# Mutating a minibinder against Immunity protein 26

The target is Immunity protein 26 from Pseudomonadota, possibly a single domain of it: MKKKKVKLGDIKSGDVVSFECVPGTFGYGVIVSRIMDGHVAELCKYFGPGPEMPPESNLADTFFPPVILDAFSLIEKAVEGDWRIVGHISNYLPDDRVSNIRFRWGVKGKQSTTDIHNHHEKVSDEEAAKWPNASPSGDWDVKNYLKDQGVDPELLGLA

The starting binder is an 89-residue miniprotein: SLYDAIKSLGVEKVFIFENEDKNYYIVQGVADKDIDVDDLAEKIAEALLEHLREQGRPNVELRVSVKVRDDEKDPGKQRIQITFTVTEL

Modelled complex:
């Protein structure tokens, strides 16, 4: 059930994405912002039966930390997974923890972090270690992230 | 070639992804666990910069991110993924 082509520039804060985690069971995400590494998104704890946008109240509880999506591969080119834009949350504002997240990049001794608005800062290795990696996530990376958060894809199909 | 340069650094099963706009690269591979992955990432970055220079793009900045995990089949190996974003200066 693929949607029309979406360009990266059309993906906005508050946009809702859906992806098929296992056959017949969908996960969701809410776009926070766009940075150089990709689109920052909160992954929702709700999983539902269809690709369509669920009620907004179902999308309020999210995993932490947010991830950086490779929206080029996932959504614009649609060459990986079953991802689509399915709706939008008006006046979306991430909570303080998400708003203050940073993502680390670089190598030992030469590390930096970026905030969700692409403002970077050179940091020590010790400071960098506090933050998630800035490497963008494809379909496989998101599903592994969910496993690391305790979501078992085999059990999702039973719910 | 970029592939050959990376392989010469001790990386096996080298895979290189280049996006359509050539401003985003992923290098994947397998290396001995005793290899310093940060040093390896810098050497791969140097190889990528030379590759870009040969393509007429000498004035770029690379943002690099490194992911490492244990190889499931060989405990003496590690799987690496190094992501580069390219910004024109």
């Amino acid at each position: 059930m693929k949607k029309k082509k979406v360009k990266l520039g059309d993906i906005k804060s508050g946009d809702v994405v859906s992806f098929e985690c296992v056959p017949g069971t969908f996960g969701y995400g809410v776009i926070v912002s766009r940075i150089m590494d990709g689109h920052v998104a909160e992954l929702c704890k709700y999983f539902g039966p269809g690709p369509e946008m669920p009620p907004e109240s179902n999308l309020a509880d999210t995993f932490f930390p947010p991830v950086i999506l490779d929206a080029f591969s996932l959504i614009e080119k649609a060459v990986e997974g079953d991802w689509r834009i399915v709706g939008h949350i008006s006046n979306y504002l991430p909570d303080d923890r998400v708003s203050n997240i940073r993502f680390r990049w670089g190598v030992k001794g030469k590390q930096s972090t970026t905030d969700i608005h692409n403002h970077h800062e050179k940091v020590s290795d010790e400071e960098a270690a506090k933050w998630p990696n800035a490497s963008p996530s494809g379909d496989w990376d998101v599903k592994n992230y969910l496993k690391d958060q305790g979501v078992d894809p085999e059990l999702l199909g039973l719910a | 070639s970029l592939y050959d340069a990376i392989k010469s650094l001790g990386v096996e099963k080298v895979f290189i992804f280049e996006n359509e706009d050539k401003n985003y690269y992923i290098v994947q591979g397998v290396a001995d666990k005793d290899i310093d992955v940060d040093d390896l990432a810098e050497k791969i970055a140097e190889a990528l910069l030379e590759h870009l220079r040969e393509q007429g793009r000498p004035n770029v900045e690379l943002r690099v991110s490194v992911k490492v995990r244990d190889d499931e089949k060989d405990p003496g190996k590690q799987r690496i993924q190094i992501t580069f974003t390219v910004t024109e200066l």

The site on the target includes loop residues M36 and D37, the stretches W105–K110 and N133–S137, strand residues D70 and H120, and helical residues such as F72, E76, W140 and D141.

All structures and effects on binding here are computed by a structure prediction model, not measured. Each mutant is compared with the baseline, the best design so far. We begin with a binder that the model cannot confidently place on the target.

## R63I

What happens when R63, on the binder's third strand, trades its charge for isoleucine's branched hydrocarbon? It has no reliable contacts yet.

Result: The mutation is predicted to be deleterious. The binding pose remains uncertain, so contacts cannot explain why.

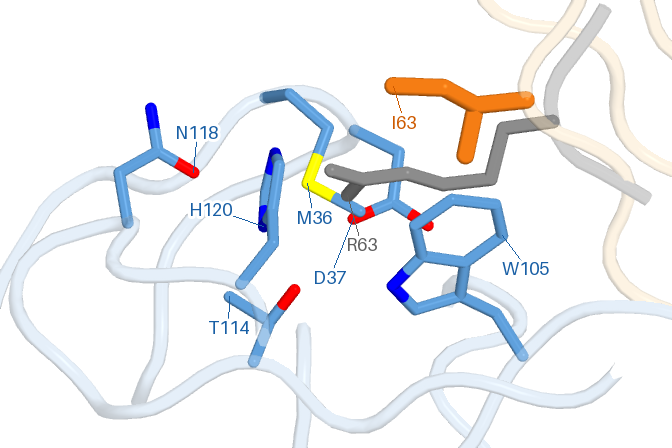
R63I near target M36, W105 and H120, with the old side chain in gray, the new one in orange and target residues in blue. These views use one predicted model apiece and draw its polar contacts as dashes; the text goes by what most predictions agree on, which may be fewer bonds.

## Y24M

Can flexible methionine stand in for aromatic Y24 on the binder's second strand? The tyrosine's partners are so far unknown.

Result: The swap is predicted to be neutral. The binder still has no settled position, and the baseline stays.

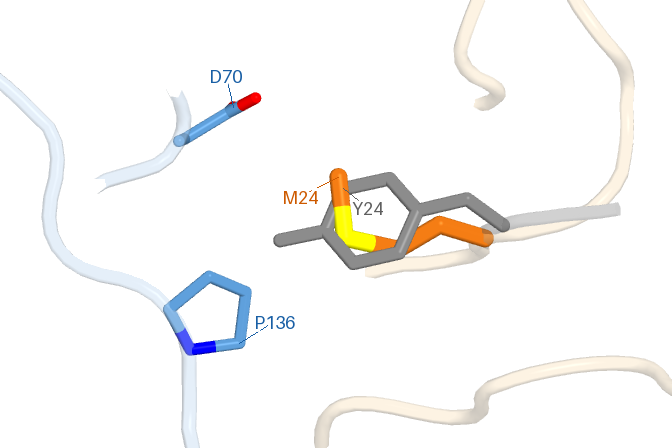
Y24M with target D70 and P136.

## V64R

How does a long, charged arginine fare in place of V64, a third-strand residue with no established contacts?

Result: V64R is predicted to be deleterious, again without a trustworthy pose. Valine favors strands, so losing it may unsettle the binder's own sheet.

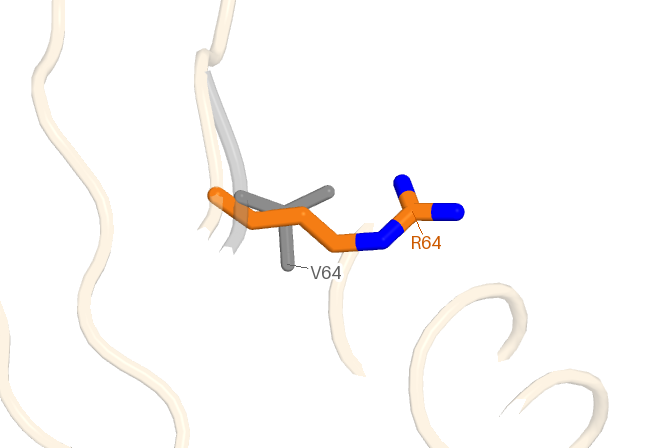
V64R, with the old binder laid onto the new pose and no target residue close enough to draw.

## D38S+A41K+E42M

What if the binder's second helix gives up two acids and gains a lysine? None of these positions has a dependable target partner yet.

Result: Together the mutations are predicted to be deleterious. No clear pose emerges, and we cannot tell which change is responsible.

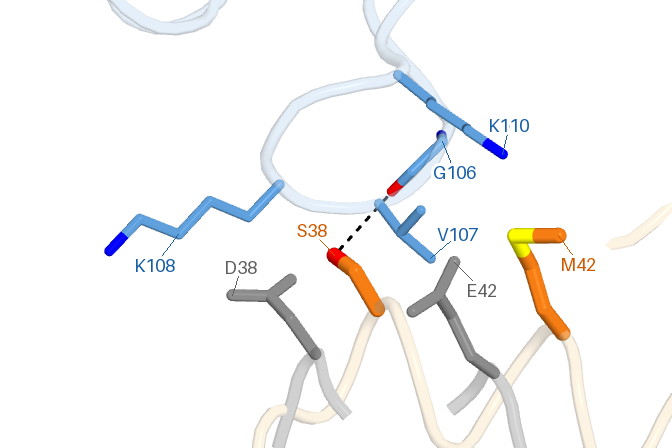
D38S and E42M beside target G106, V107, K108 and K110.

## T85W

What does a bulky tryptophan do in place of small, polar T85 on the binder's fourth strand? The threonine has no known contacts.

Result: T85W is predicted to be beneficial and becomes the baseline. The binder now adopts a confident pose, with W85 resting against target M36 and A134 and hydrogen bonding to the M36 backbone. The broad indole ring probably anchors the sheet on a nonpolar patch that threonine is too small to cover.

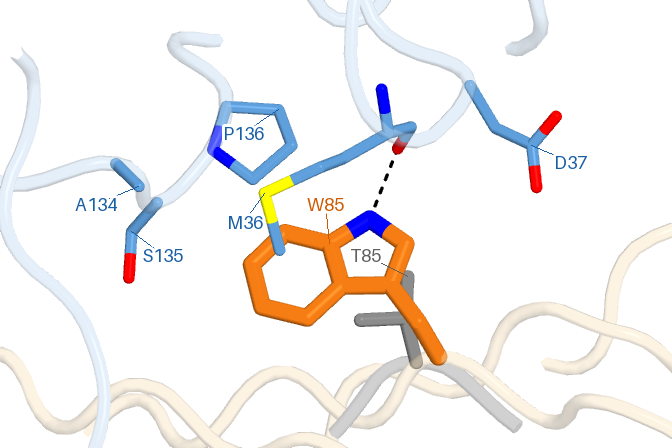
T85W with target M36, D37 and A134–P136.

## S65Q

Can glutamine do the job of S65? This third-strand serine sits against target W105 and hydrogen bonds to N133 and S135.

Result: The prediction is strongly deleterious, and the model can no longer place the binder reliably. Glutamine can also form hydrogen bonds, but it is probably too big for this close approach to the target.

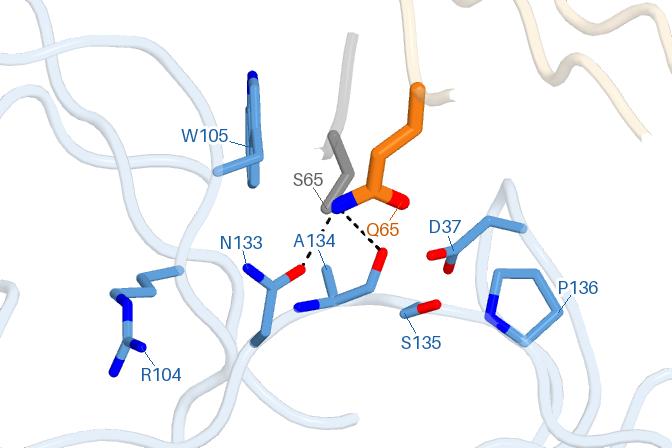
S65Q among target W105 and N133–P136.

## E42D

Does the length of an acid matter? E42, on the binder's second helix, lies against target V107 and forms a salt bridge with K110. Aspartate keeps the charge with one less methylene.

Result: Shortening it is predicted to be deleterious, and the pose becomes uncertain. Glutamate's extra reach may be what lets it cover V107 while meeting the lysine.

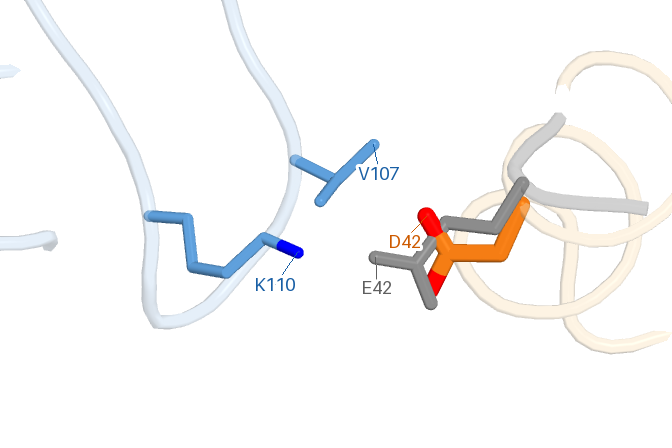
E42D with target V107 and K110.

## E20D+D38T+V64F

What comes of changing a loop, a helix and a strand together? Binder E20 touches target F72 and sits near the like-charged E76. D38 leans on V107 and K108 and hydrogen bonds to the K108 backbone. V64 lies against G106, sharing a backbone-to-backbone hydrogen bond with it.

Result: This mutant is predicted to be highly deleterious, with no dependable pose. Phenylalanine could crowd the backbone pairing, or threonine could forfeit the bond to K108, but the effects cannot be separated.

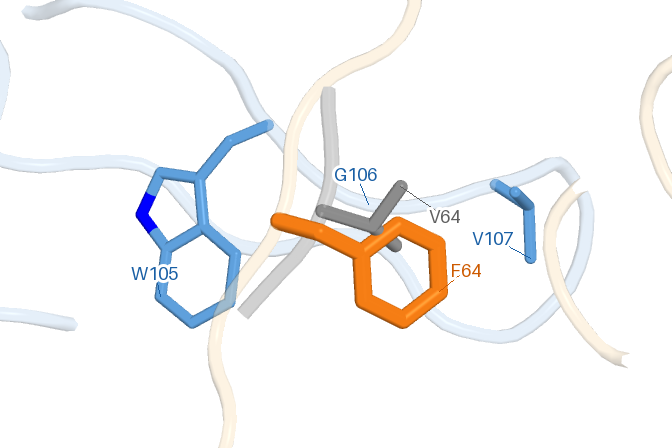
V64F beside target W105, G106 and V107.

## F17L+D38A+K67P

How do leucine, alanine and proline fare at these positions? F17, on the binder's first strand, touches target F72, while D38 holds the V107–K108 loop. K67, on the third strand, lies against S135 and forms a salt bridge with D141.

Result: The combination is predicted to be strongly deleterious, and confidence in the pose is lost. Proline is a plausible contributor, since it removes the charge and lacks the backbone NH that strands use for pairing. Either of the other mutations could also matter.

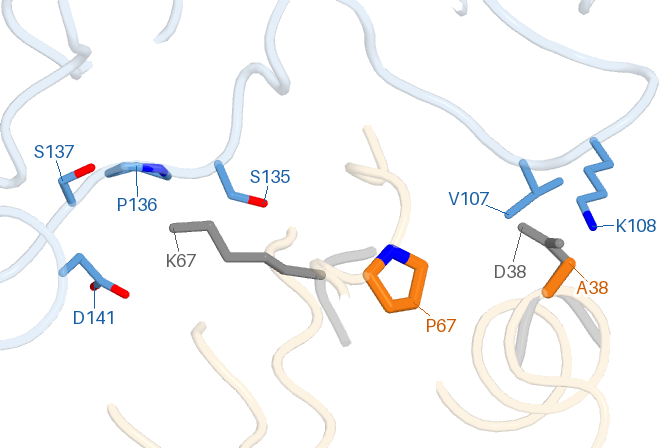
K67P and D38A near target V107, K108, S135 and D141, with the mutant laid onto the earlier design's pose.

## R69K

Are the two basic side chains interchangeable at R69? This third-strand arginine rests on target W140.

Result: Lysine is predicted to be neutral, so the baseline keeps arginine. K69 only grazes W140, which suggests that close packing here contributes little in this design.

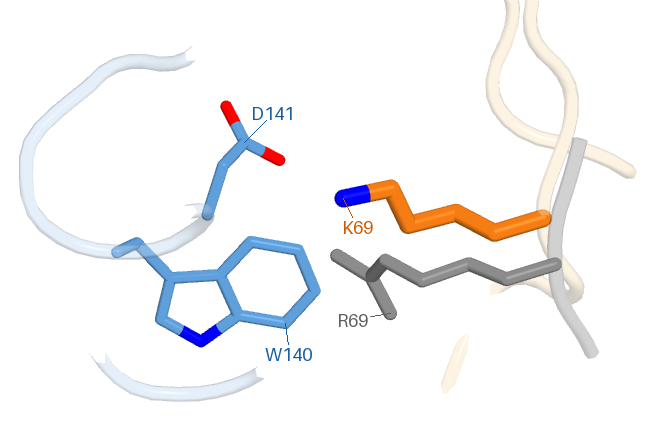
R69K with target W140 and D141.

## D38Q

What happens when D38 alone changes, to a longer, uncharged glutamine? The aspartate contacts target V107 and K108 and accepts a hydrogen bond from the K108 backbone.

Result: A large deleterious effect is predicted, and the binder loses its defined position. A short carboxylate seems well suited to meeting that backbone NH beside a positive lysine. Its loss may also have contributed to the earlier mutants that replaced D38.

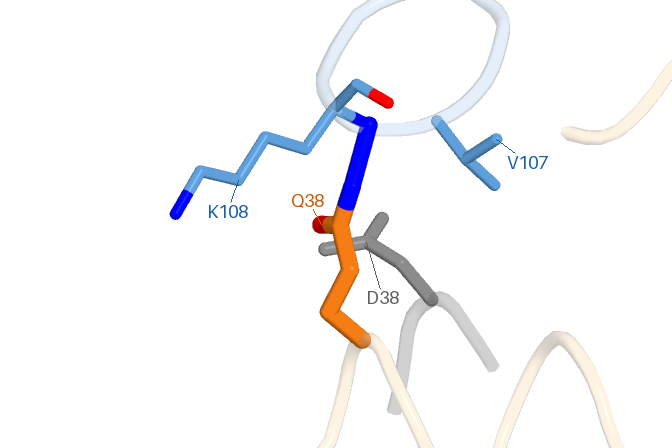
D38Q with target V107 and K108.

## F17W+D38E+V64I

What if each residue keeps its chemical class but grows? Binder F17 touches target F72, D38 engages V107 and K108, and V64 pairs with G106.

Result: The trio is predicted to be severely deleterious, leaving no reliable pose. Keeping the charge at position 38 does not protect this mutant. Extra bulk may spoil a close fit, though we cannot say at which position.

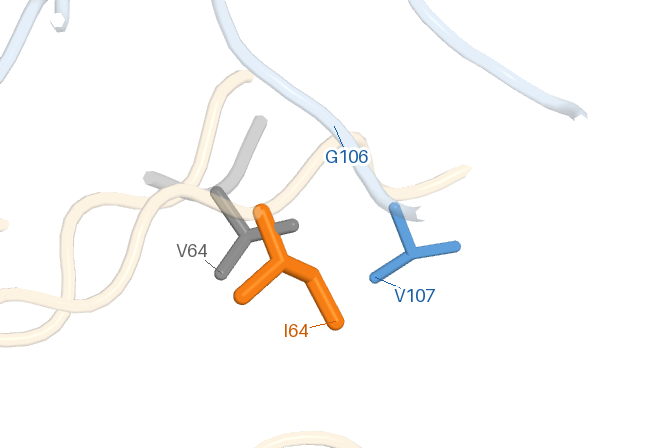
V64I beside target G106 and V107.

## D21E+K22L+Y24R

What does reworking a binder loop and the start of the next strand do? Loop residues D21 and K22 make no steady target contact. Y24 hydrogen bonds to target D70 and rests on P136.

Result: This set is predicted to be strongly beneficial, and all three mutations join the baseline. L22 nestles against target L8 and F72, R24 forms a salt bridge with D70, and E21 touches F72, though near the like-charged E76. Elsewhere, W85 gains contact with D37, F17 leaves F72, and E20 is no longer close to E76.

Leucine on a hydrophobic patch and arginine opposite an acid both make chemical sense, but no single mutation can be given the credit.

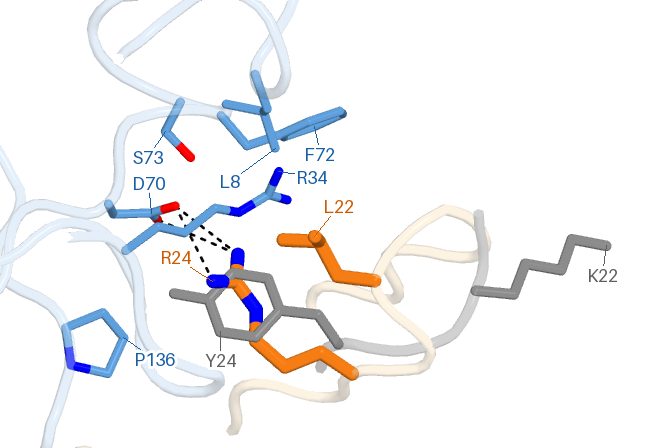
Y24R and K22L with target L8, D70, F72 and P136.

## R63I on the current baseline

How does R63I behave now that the binder has a defined pose? R63 lies against target M36, W105 and H120, and hydrogen bonds to H120.

Result: Here the mutation is predicted to be strongly deleterious. I63 retains only the W105 contact, and binder V64 stops packing against G106, although R69 picks up target N144. Isoleucine probably lacks the reach and polar tip needed to span this surface, consistent with its showing in the starting design.

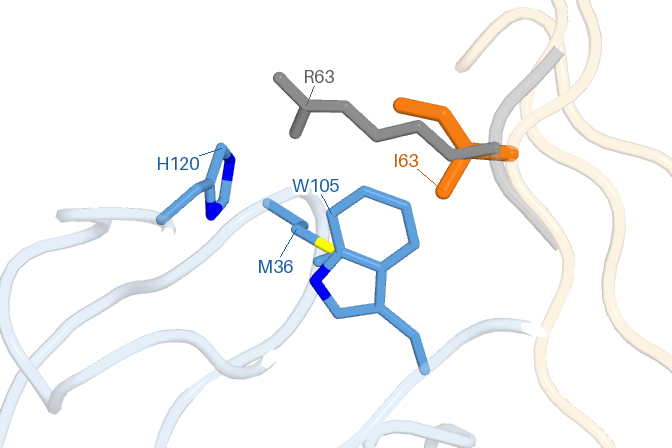
R63I with target M36, W105 and H120.

## V66I

What does one extra carbon do at V66? This third-strand residue hydrogen bonds to target N133 through its backbone.

Result: V66I is predicted to be beneficial and is carried forward. The contacts do not explain the gain: I66 merely brushes G106, V107, N133 and S135, and the hydrogen bonds from binder positions 65 and 66 to N133 disappear. Better packing within the binder is one untested possibility.

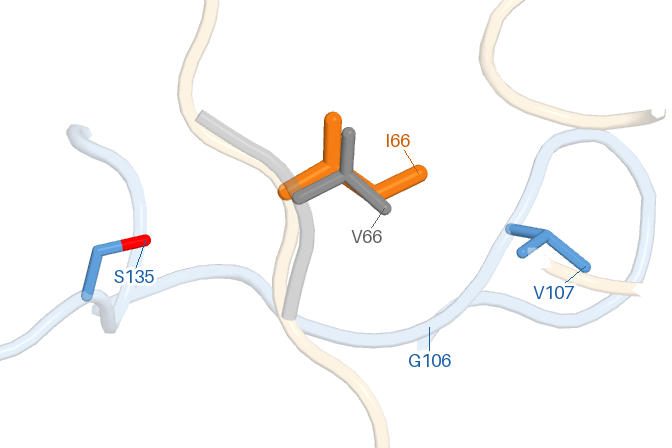
V66I near target G106, V107 and S135.

## W85L

Can leucine supply the hydrophobic surface at position 85? In this baseline, binder W85 sits against target M36 and D37.

Result: Leucine is predicted to be deleterious. It touches the same residues, but binder V64 loses its packing against G106. As with the original threonine, a smaller side chain may seat the sheet less well than the wide indole does.

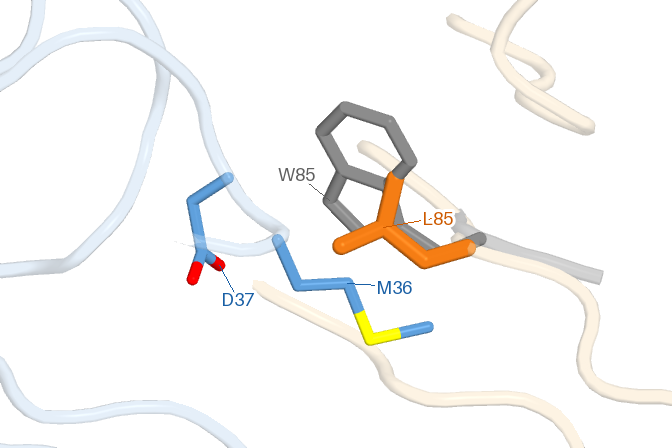
W85L with target M36 and D37.

## S65T

What about adding a methyl group to S65 while keeping its hydroxyl? The serine now makes only light contact with target W105, G106, A134 and S135.

Result: The change is predicted to be deleterious, so serine stays. T65 packs against W105, A134 and S135 and hydrogen bonds to S135, while binder R63 gains a hydrogen bond to T114. These added contacts do not account for the outcome. Taken with S65Q, it suggests that there is little room for anything larger than serine.

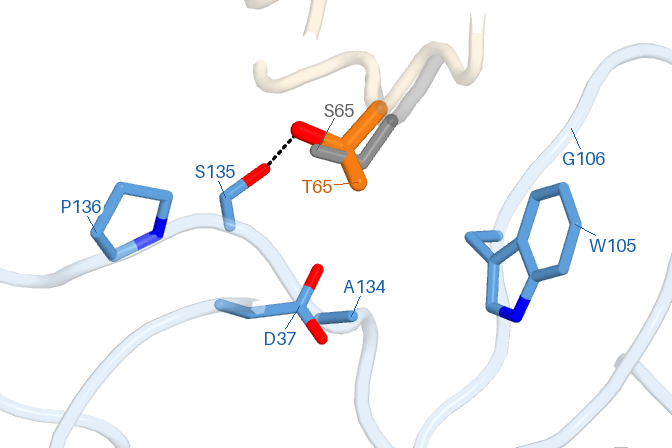
S65T among target W105, G106, A134 and S135.

## What this target wants from a binder

The best design carries D21E+K22L+Y24R+V66I+T85W: SLYDAIKSLGVEKVFIFENEELNRYIVQGVADKDIDVDDLAEKIAEALLEHLREQGRPNVELRVSIKVRDDEKDPGKQRIQITFWVTEL

It has a confidently modelled interface and is predicted to bind far better than the starting design.

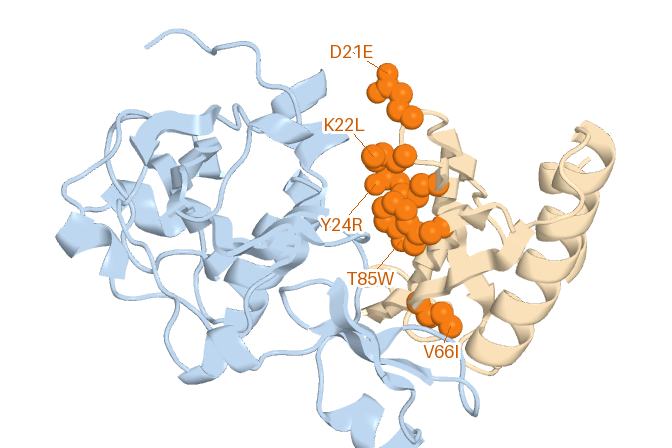
The final complex, with the target in pale blue, the binder in pale orange and the side chains that differ from the start as orange spheres.

On the binder's sheet, the predictions favor a large aromatic at 85 against target M36 and D37, and arginine at 63 to reach across W105 to H120. They favor valine at 64, whose backbone pairs with target G106, a small serine at 65, and isoleucine over valine at 66.

Complementary charges surround this center. Binder D38 meets the K108 backbone and E42 pairs with K110, with a short acid preferred at 38 and a longer one at 42. Binder R24, K67 and R69 form salt bridges with target D70, D141 and D148, although lysine did about as well at 69 in an earlier baseline. Binder N19, E21 and L22 cover target F72, with E21, L22 and R24 supported only as a set. Binder Q81 and T83 contact P136 but remain untested.

The predictions argue against enlarging position 65, shrinking 85, putting isoleucine at 63, or replacing the helix acids, even with close relatives. Proline at 67 and bulkier residues at 64 are also suspect, though in the posed binder they were tried only alongside changes to D38.